The target was a phage tail assembly chaperone from Kaistia, possibly a single domain of it: MATREDPDEATRFVWDAFWCLTTDRPVGFATGPIPWTAIDRFAIRHRLDDADSFERFHALIRAMDSTYLDHLEREREKARKDQPHNGNA

The starting binder was this nanobody, numbered sequentially along the chain: QVQLQESGGGLVQPGGSLRLSCAASGTSVSILALGWYRQAPGKERELVASIFAGDVTIYAESVEGRFTISRDNVKNTLYLQMNSLKPEDTAMYYCRDIFSGSWGQGTQVTVSS

In silico complex, binder last:
């Protein structure tokens, strides 16, 4: 990985952050959103510590996460409908 | 499963503009994480713009202020408005449904004098 700043590195940072944070979701019957505390901790460790930088980062992660959760729900619905023995009776 | 079809590429002079379209079918663009990627000769494919629910957008710094990603939910189409084009914007441009991984086939943009 390149160690210097360039425009594609900034875009890659946000996406890498999202995928890194997705492992912190609450586990249970349904997939939950990335917790605010995980987003906050990630931001602090990466020097997004002024209010404007954090709010922008948090808003981006929340929008990506909302879209991703909707995608997972659609995949869950597709898999349920494609189960010929259990779901298709 | 979403199917994606790009159009609108072409040859343009530096400083010119183009609008790329990506027609989607199978799923509404309003609920997808969609992106425009580009691949210049000899380079890896890179994400240049993406859009999420609520019209939240992310741009690569190399195109910020010049490119605008948008979508039309009625026509089920993703757009990339490219202004102030430079020779370094020359690439094959692809649209993608980012979370499903589906790609369009690409449309060529060439910026040359």
């Amino acid at each position: 990985m390149a160690t210097r700043e360039d425009p594609d590195e900034a875009t890659r940072f946000v996406w890498d952050a999202f995928w890194c944070l997705t492992t912190d979701r609450p586990v249970g019957f349904a997939t939950g959103p990335i917790p605010w505390t995980a987003i906050d901790r990630f931001a602090i460790r990466h020097r997004l510590d002024d209010a404007d930088s954090f709010e922008r980062f948090h808003a981006l992660i929340r929008a990506m996460d909302s879209t991703y959760l909707d995608h997972l729900e659609r995949e869950r619905e597709k898999a349920r409908k494609d189960q010929p023995h259990n779901g298709n009776a | 499963q979403v199917q994606l079809q790009e159009s609108g590429g072409g040859l343009v002079q530096p400083g010119g503009s183009l609008r790329l379209s990506c027609a989607a079918s199978g799923t509404s663009v309003s609920i997808l994480a969609l992106g425009w990627y580009r691949q210049a000769p000899g380079k890896e494919r890179e994400l240049v713009a993406s859009i999420f629910a609520g019209d939240v957008t992310i741009y690569a710094e190399s195109v910020e202020g010049r490119f605008t990603i948008s979508r039309d939910n009625v026509k089920n189409t993703l757009y990339l408005q490219m202004n102030s084009l430079k020779p370094e914007d020359t690439a094959m441009y692809y649209c993608r449904d980012i979370f499903s991984g589906s790609w369009g086939q690409g449309t060529q943009v060439t910026v040359s004098s």

Every structure and binding effect here was computed from models of the complex, and none was measured.

Let's begin with T27->Y + I31->T + I98->L. Here's what these changes did to the binder: they raised its predicted affinity. In CDR1, T27 had only grazed target R74, whereas tyrosine packed against it. I31 had rested on the same arginine, and threonine made hydrogen bonds to it, including through the backbone. Arginine suits both partners, having a flat face for rings and polar edges for oxygen atoms. In CDR3, leucine replaced isoleucine against target W15. Elsewhere, binder A53 traded a backbone hydrogen bond to target T67 for packing on target A63. No single change could take the credit, and all were carried forward as the parent sequence.

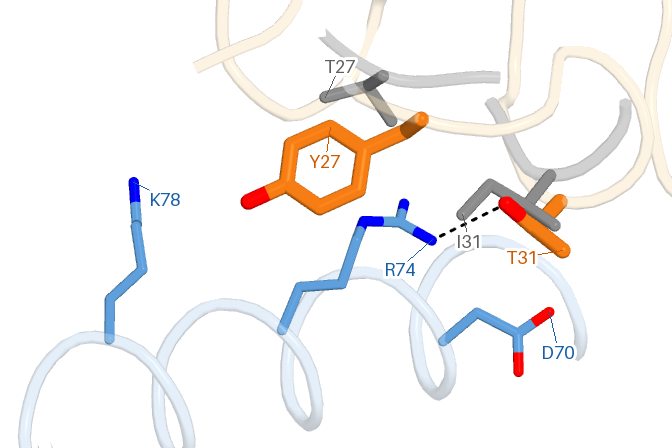
I31->T and T27->Y beside target D70, R74 and K78, with old side chains gray, new ones orange and target residues blue. Only one of the repeated predictions is pictured each time, with dashes for its possible hydrogen bonds; a bond that most other predictions lack is treated as absent in the text.

Y27->E was likely, relative to the parent sequence, detrimental to predicted binding. That might surprise you, because glutamate formed salt bridges with target R74 and K78. But it gave up the ring's packing on R74, and exposed charge pairs often gain little in competition with water. Contacts also shifted around binder A33 and A53. The tyrosine stayed.

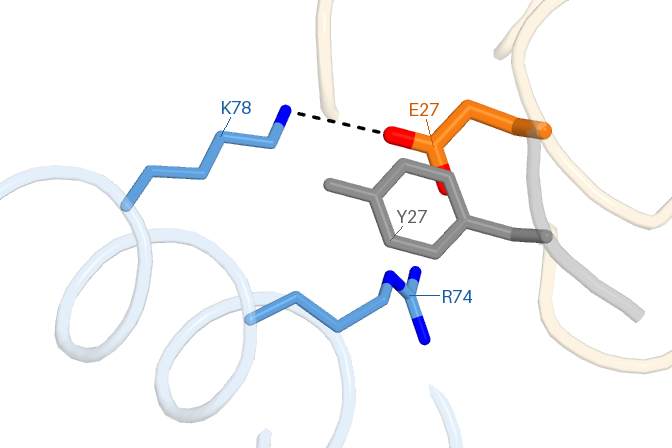
Y27->E with target R74 and K78.

When the binder carried L98->F, its predicted affinity fell sharply. Leucine and phenylalanine both lay against target W15, so the contacts alone didn't explain the drop. Perhaps the larger, stiffer side chain fitted less comfortably beside the tryptophan.

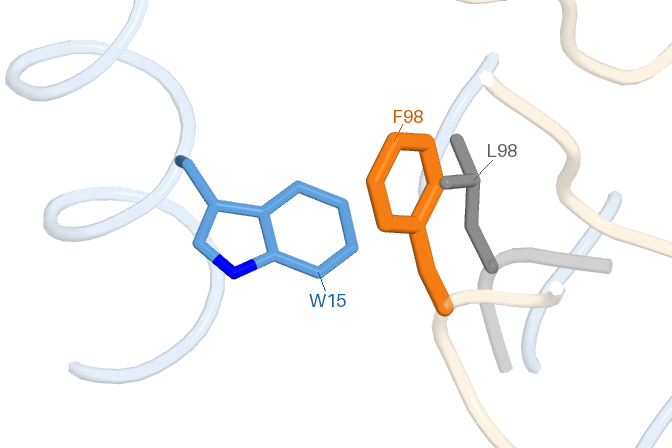
L98->F next to target W15.

With L98->D, modelled engagement of the target waned greatly. Aspartate still touched target W15, and binder L47 picked up target T11. A plausible cost was placing a charge, which prefers water, against an aromatic surface that leucine had covered. Position 98 remained leucine.

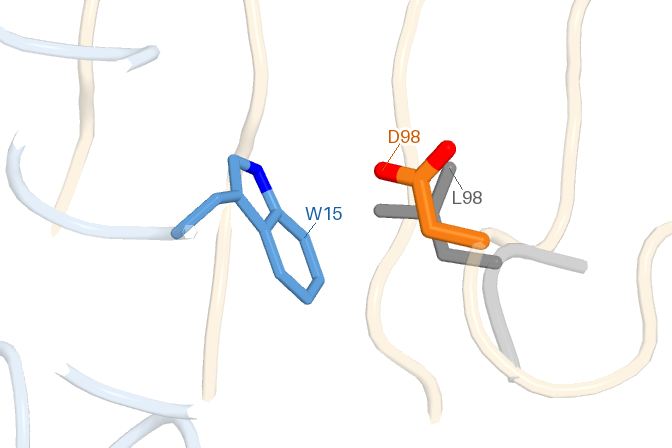
L98->D next to target W15.

Introduced into the parent sequence, Y27->R + A53->D + L98->P produced a large loss in predicted binding. The mutant couldn't be placed reliably, leaving only the old contacts to reason from. Arginine may have been repelled by target R74, aspartate brought charge to a nonpolar contact with target A63, and proline may have bent the loop facing target W15. Any of these could have mattered.

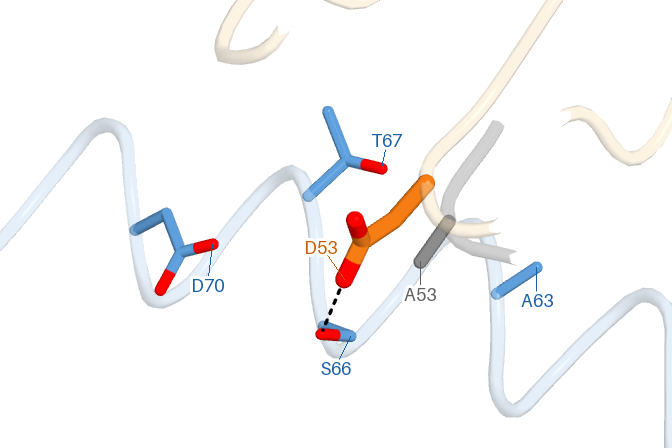
A53->D among target A63, S66, T67 and D70.

Here's what Y27->H + T31->W + F52->P did: it lowered predicted affinity steeply, and no dependable binding arrangement emerged. In the parent sequence, Y27 and T31 had held target R74, while F52 in CDR2 covered target W15, A63 and M64. This mutant removed both the threonine hydroxyl and the phenyl ring, so it probably disturbed separate patches at once.

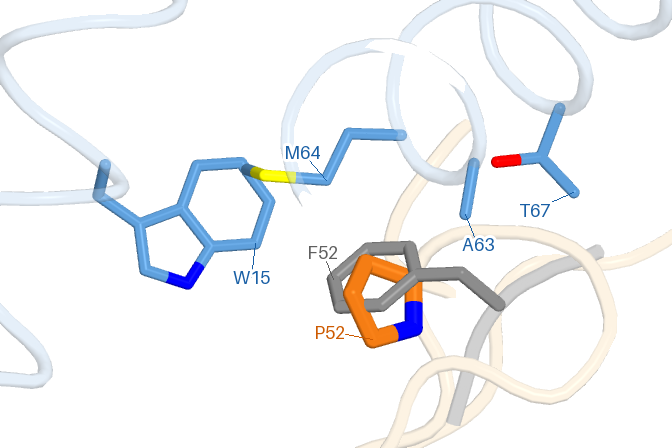
F52->P with target W15, A63, M64 and T67, the mutant overlaid on the parent sequence's pose.

Y27->T + I58->L + F99->L was expected to be highly detrimental to binding, relative to the parent sequence. Consider what had been there: binder Y27 on target R74, binder I58 on target T11 and L60, and binder F99 nestled among target W15, F18, W19, T67, Y68 and H71. Leucine might have filled that aromatic pocket poorly, but the new geometry was too uncertain to tell, and the changes couldn't be separated.

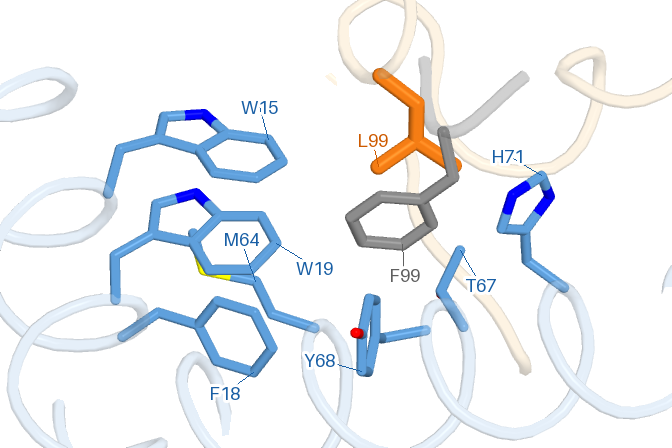
F99->L surrounded by target W15, F18, W19, M64, T67, Y68 and H71.

Once the binder carried F52->Y, its computed affinity fell. The only addition was a hydroxyl, yet the ring lost target W15 while keeping A63 and M64. Binder A33 and A53 gained contacts with target T67, and binder L47 with target T11, without making up the difference. This nonpolar patch seemed to have little use for a polar tip, and phenylalanine was kept.

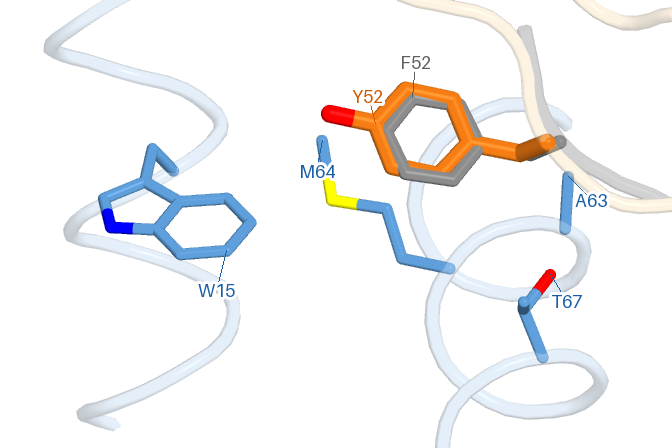
F52->Y with target W15, A63, M64 and T67.

For the T31->I + F52->L + L98->Y mutant, predicted engagement waned dramatically, and the nanobody slid along the target. Position 31 left its hydrogen bonds with target R74 to lie on T67, position 52 moved to target V14, and position 98 went from target W15 to T11. Other contacts appeared, including a hydrogen bond from binder Y37 to target D8, but binder Y27, V56 and I58 lost their packing on target R74, A63 and L60, respectively. The new contacts were apparently a poor trade.

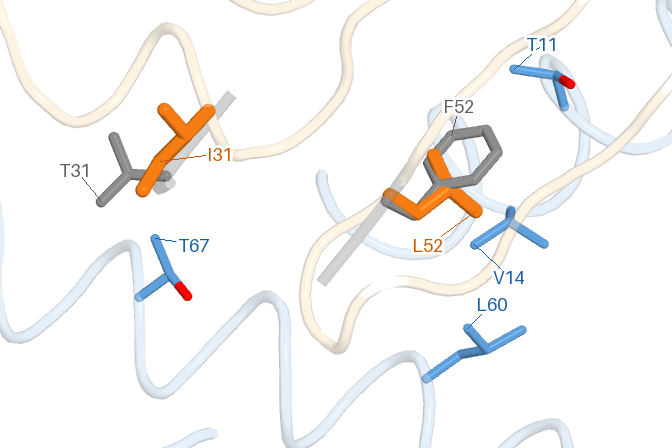
F52->L and T31->I with target T11, V14, L60 and T67, the old binder overlaid on the new pose.

Placed in the parent sequence, S100->H produced a large loss in modelled binding. This CDR3 serine had scarcely reached target H71, yet with histidine the complex had no well-defined arrangement. The contacts gave no explanation, though extra bulk right beside binder F99 may have been hard to accommodate.

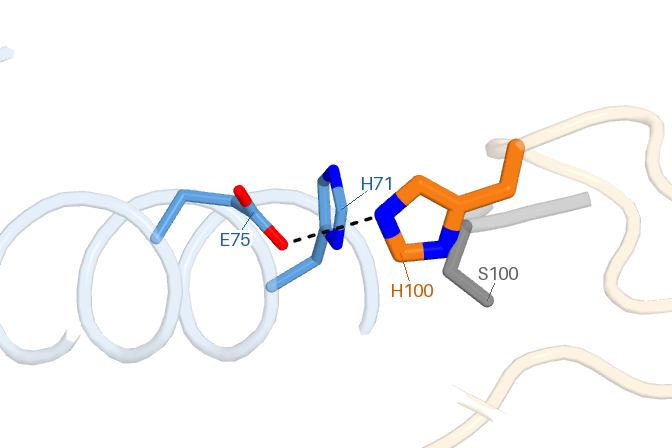
S100->H near target H71 and E75.

Here's what A33->L did in CDR1: it greatly lowered predicted affinity. Alanine had just brushed target T67, so you might imagine a longer side chain reaching further. Instead, the binder could no longer be positioned with confidence. One reading is that there was little spare room, however light the contact had looked.

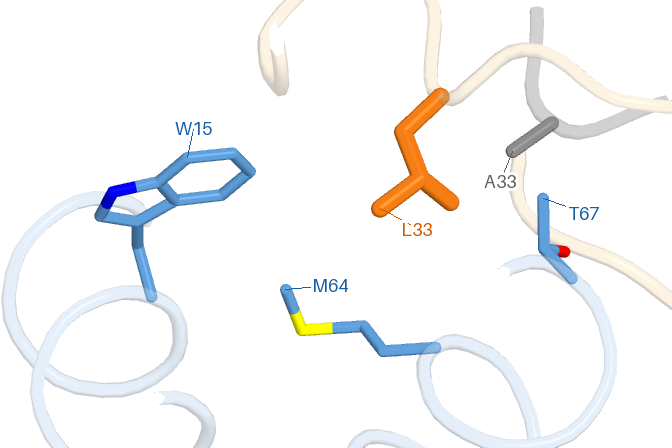
A33->L with target W15, M64 and T67.

A53->V + T57->S + F99->R was predicted to be very damaging, compared with the parent sequence. Binder A53 had sat against target A63, and binder T57 had skimmed target L60; their replacements couldn't be located with any certainty. Putting a charged arginine where F99 had filled the target's aromatic pocket was the obvious suspect, though this mutant didn't isolate it.

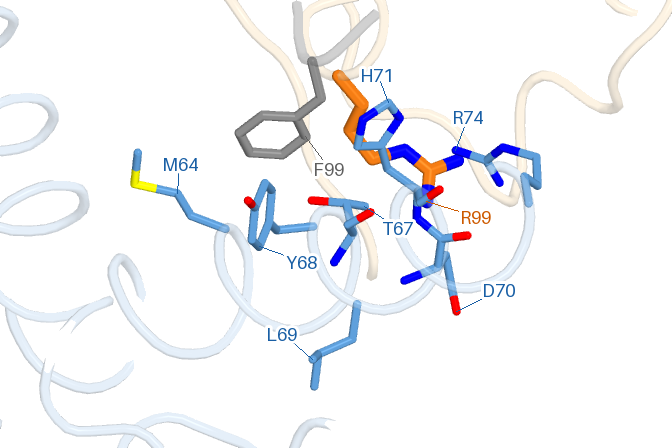
F99->R with target M64, T67, Y68, H71 and R74, the mutant overlaid on the parent sequence's pose.

When the binder carried F52->A + L98->W + F99->W, its expected affinity plunged, with no trustworthy pose to inspect. All the original residues had touched target W15. The changes stripped away a ring in CDR2 and added bulk in CDR3, plausibly leaving a hole in one place and crowding in another.

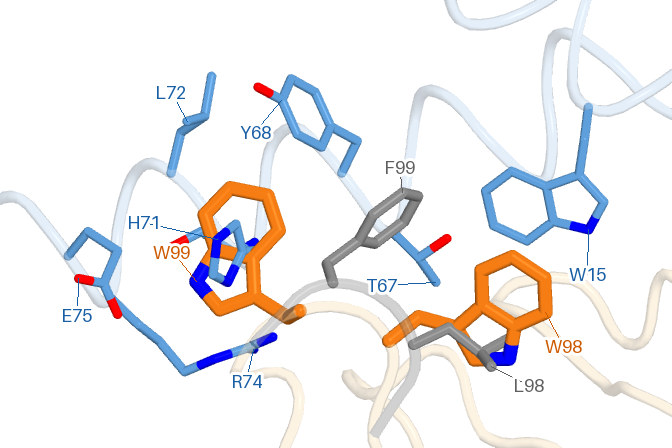
F99->W and L98->W with target W15, T67, Y68, H71 and L72, the mutant overlaid on the parent sequence's pose.

With F99->G alone, computed engagement waned. Phenylalanine had reached across the target from W15, F18 and W19 to T67, Y68 and H71. Glycine, having no side chain, kept only a glancing touch on target W15, and the binder adopted a different pose. That suggested the ring helped set the nanobody's orientation.

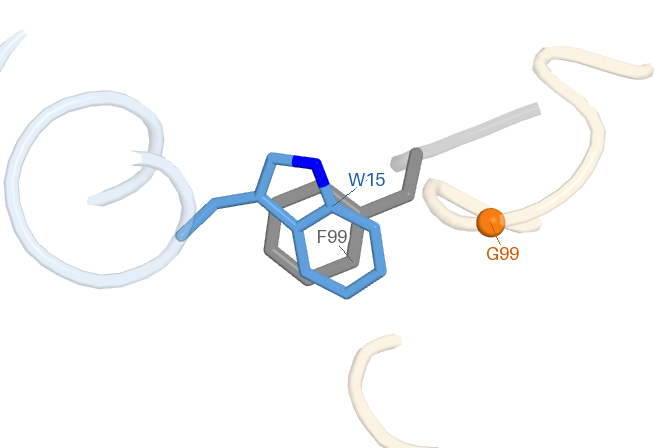
F99->G near target W15, the old binder overlaid on the new pose.

Introduced into the parent sequence, Y27->Q produced a loss in predicted binding. Glutamine hydrogen-bonded to target R74 where tyrosine had packed, and contacts around binder A33 and A53 rearranged as they had with glutamate. Together, these mutants suggested that a broad ring was worth more here than a polar link, whether charged or neutral.

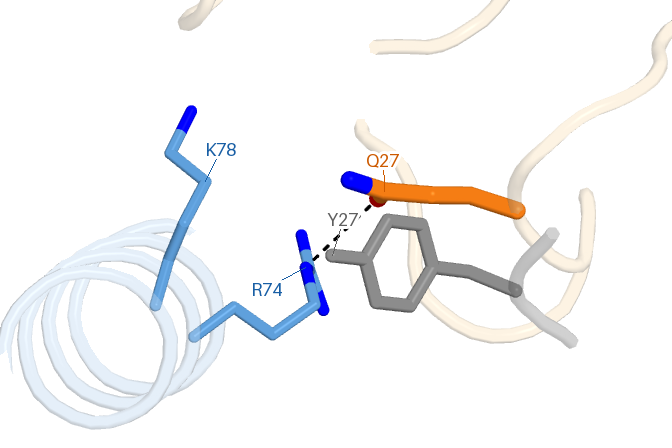
Y27->Q with target R74 and K78.

Here's what L32->D + F52->V + I58->H did: it cut predicted affinity severely and left the binding mode unresolved. Binder L32 had hardly met target T67 and R74, so a charge there may have disturbed the loop itself. Valine offered less surface to target W15, A63 and M64, and histidine brought polarity toward target T11 and L60. The blame couldn't be divided among them.

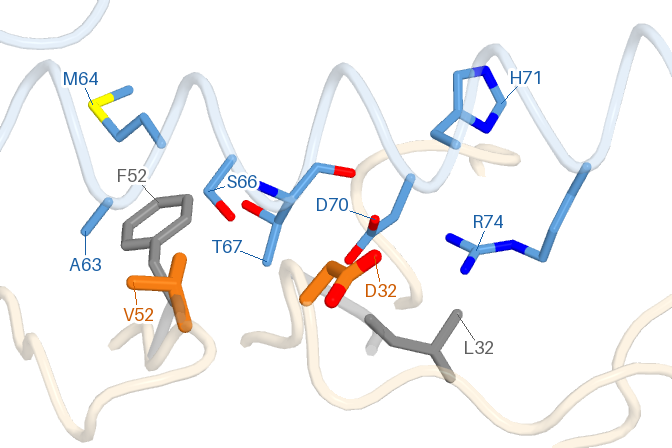
F52->V and L32->D with target A63, M64, T67 and R74, the mutant overlaid on the parent sequence's pose.

Y27->T + T31->P + I58->L was, by prediction, strongly detrimental relative to the parent sequence. Position 27 lost its steady contact with target R74, and proline at 31 kept only the backbone hydrogen bond to it. Leucine at 58 touched target T11 and V14, where isoleucine had touched T11 and L60. Binder A53 also swapped packing on target A63 for a backbone hydrogen bond to target T67. The loosened hold on the arginine was a plausible cause of the loss.

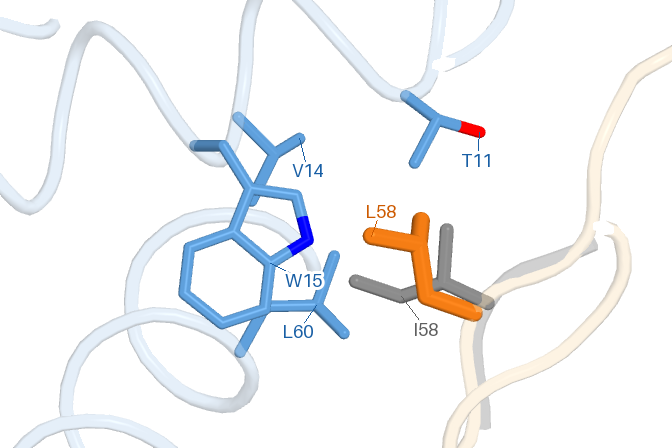
I58->L with target T11, V14, W15 and L60.

When the binder carried I58->L by itself, its predicted affinity rose. Leucine kept target T11 and L60 and added V14. It is the same size as isoleucine but branches further from the backbone, which apparently suited this patch better. The heavy losses in the earlier mutants containing it therefore probably came from the accompanying changes. This mutant became the parent sequence.

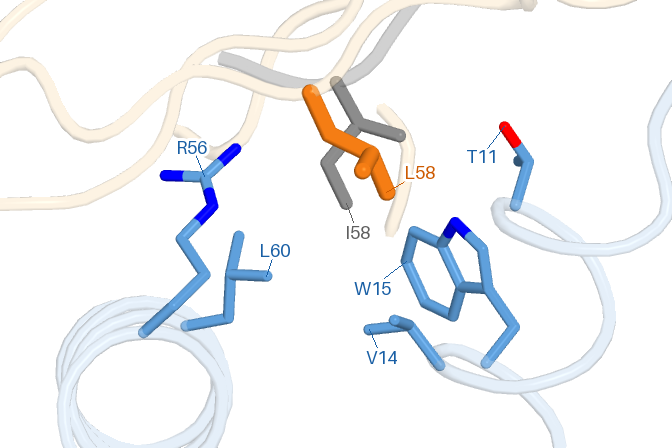
I58->L with target T11, V14, W15, R56 and L60.

Introduced into that parent sequence, A53->P produced a large loss in computed binding. The residue moved from target A63 to T67. Binder T31 lost a hydrogen bond to target R74, binder F52 lost target A63, and binder T57 lost its backbone hydrogen bond to target R56. New contacts from binder L47 and Y59 to target T11 didn't compensate. Proline restricts the backbone and may have reshaped CDR2. Alanine stayed.

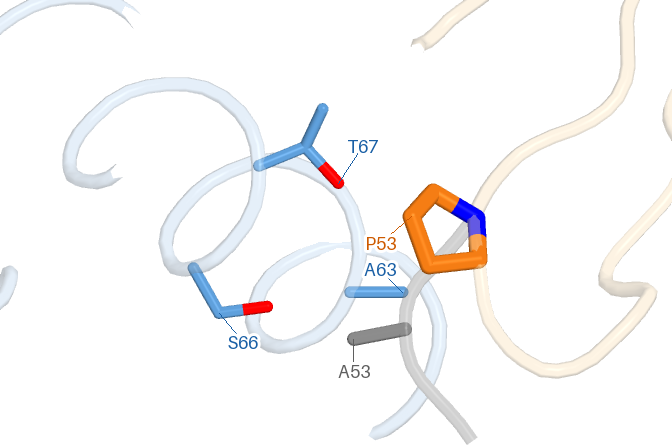
A53->P with target A63, S66 and T67.

So the best design carried T27->Y + I31->T + I58->L + I98->L. It was predicted to bind far better than the starting nanobody, although confidence in its modelled interface was only moderate.

Here was its sequence: QVQLQESGGGLVQPGGSLRLSCAASGYSVSTLALGWYRQAPGKERELVASIFAGDVTLYAESVEGRFTISRDNVKNTLYLQMNSLKPEDTAMYYCRDLFSGSWGQGTQVTVSS

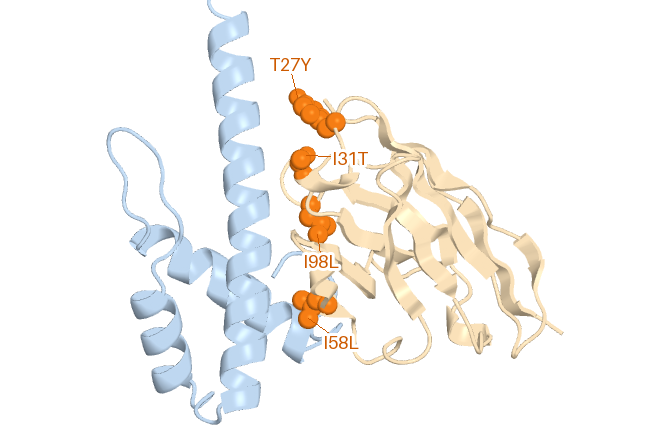
The whole final complex, with the target pale blue, the binder pale orange and side chains that differ from the start as orange spheres.

What, then, did this target want from a binder? The predictions favored a closely fitted hydrophobic core around target W15. That meant phenylalanine at binder position 99 in the aromatic pocket, phenylalanine at 52 spanning target W15, A63 and M64, and leucine at 98 alongside. Leucine at binder position 58 extended the packing over target T11, V14 and L60. At target R74, the favored partners were a tyrosine ring at binder position 27 and a hydrogen-bonding threonine at 31, though the threonine was never tested alone.

As for what to avoid in the binder, the predictions went against extra bulk at 33 and 100, proline at 53, a hydroxyl on the ring at 52, a ring or a negative charge at 98, and removal of the side chain at 99. They also went against trading the ring at 27 for glutamate or glutamine, even when the trade brought salt bridges or a hydrogen bond.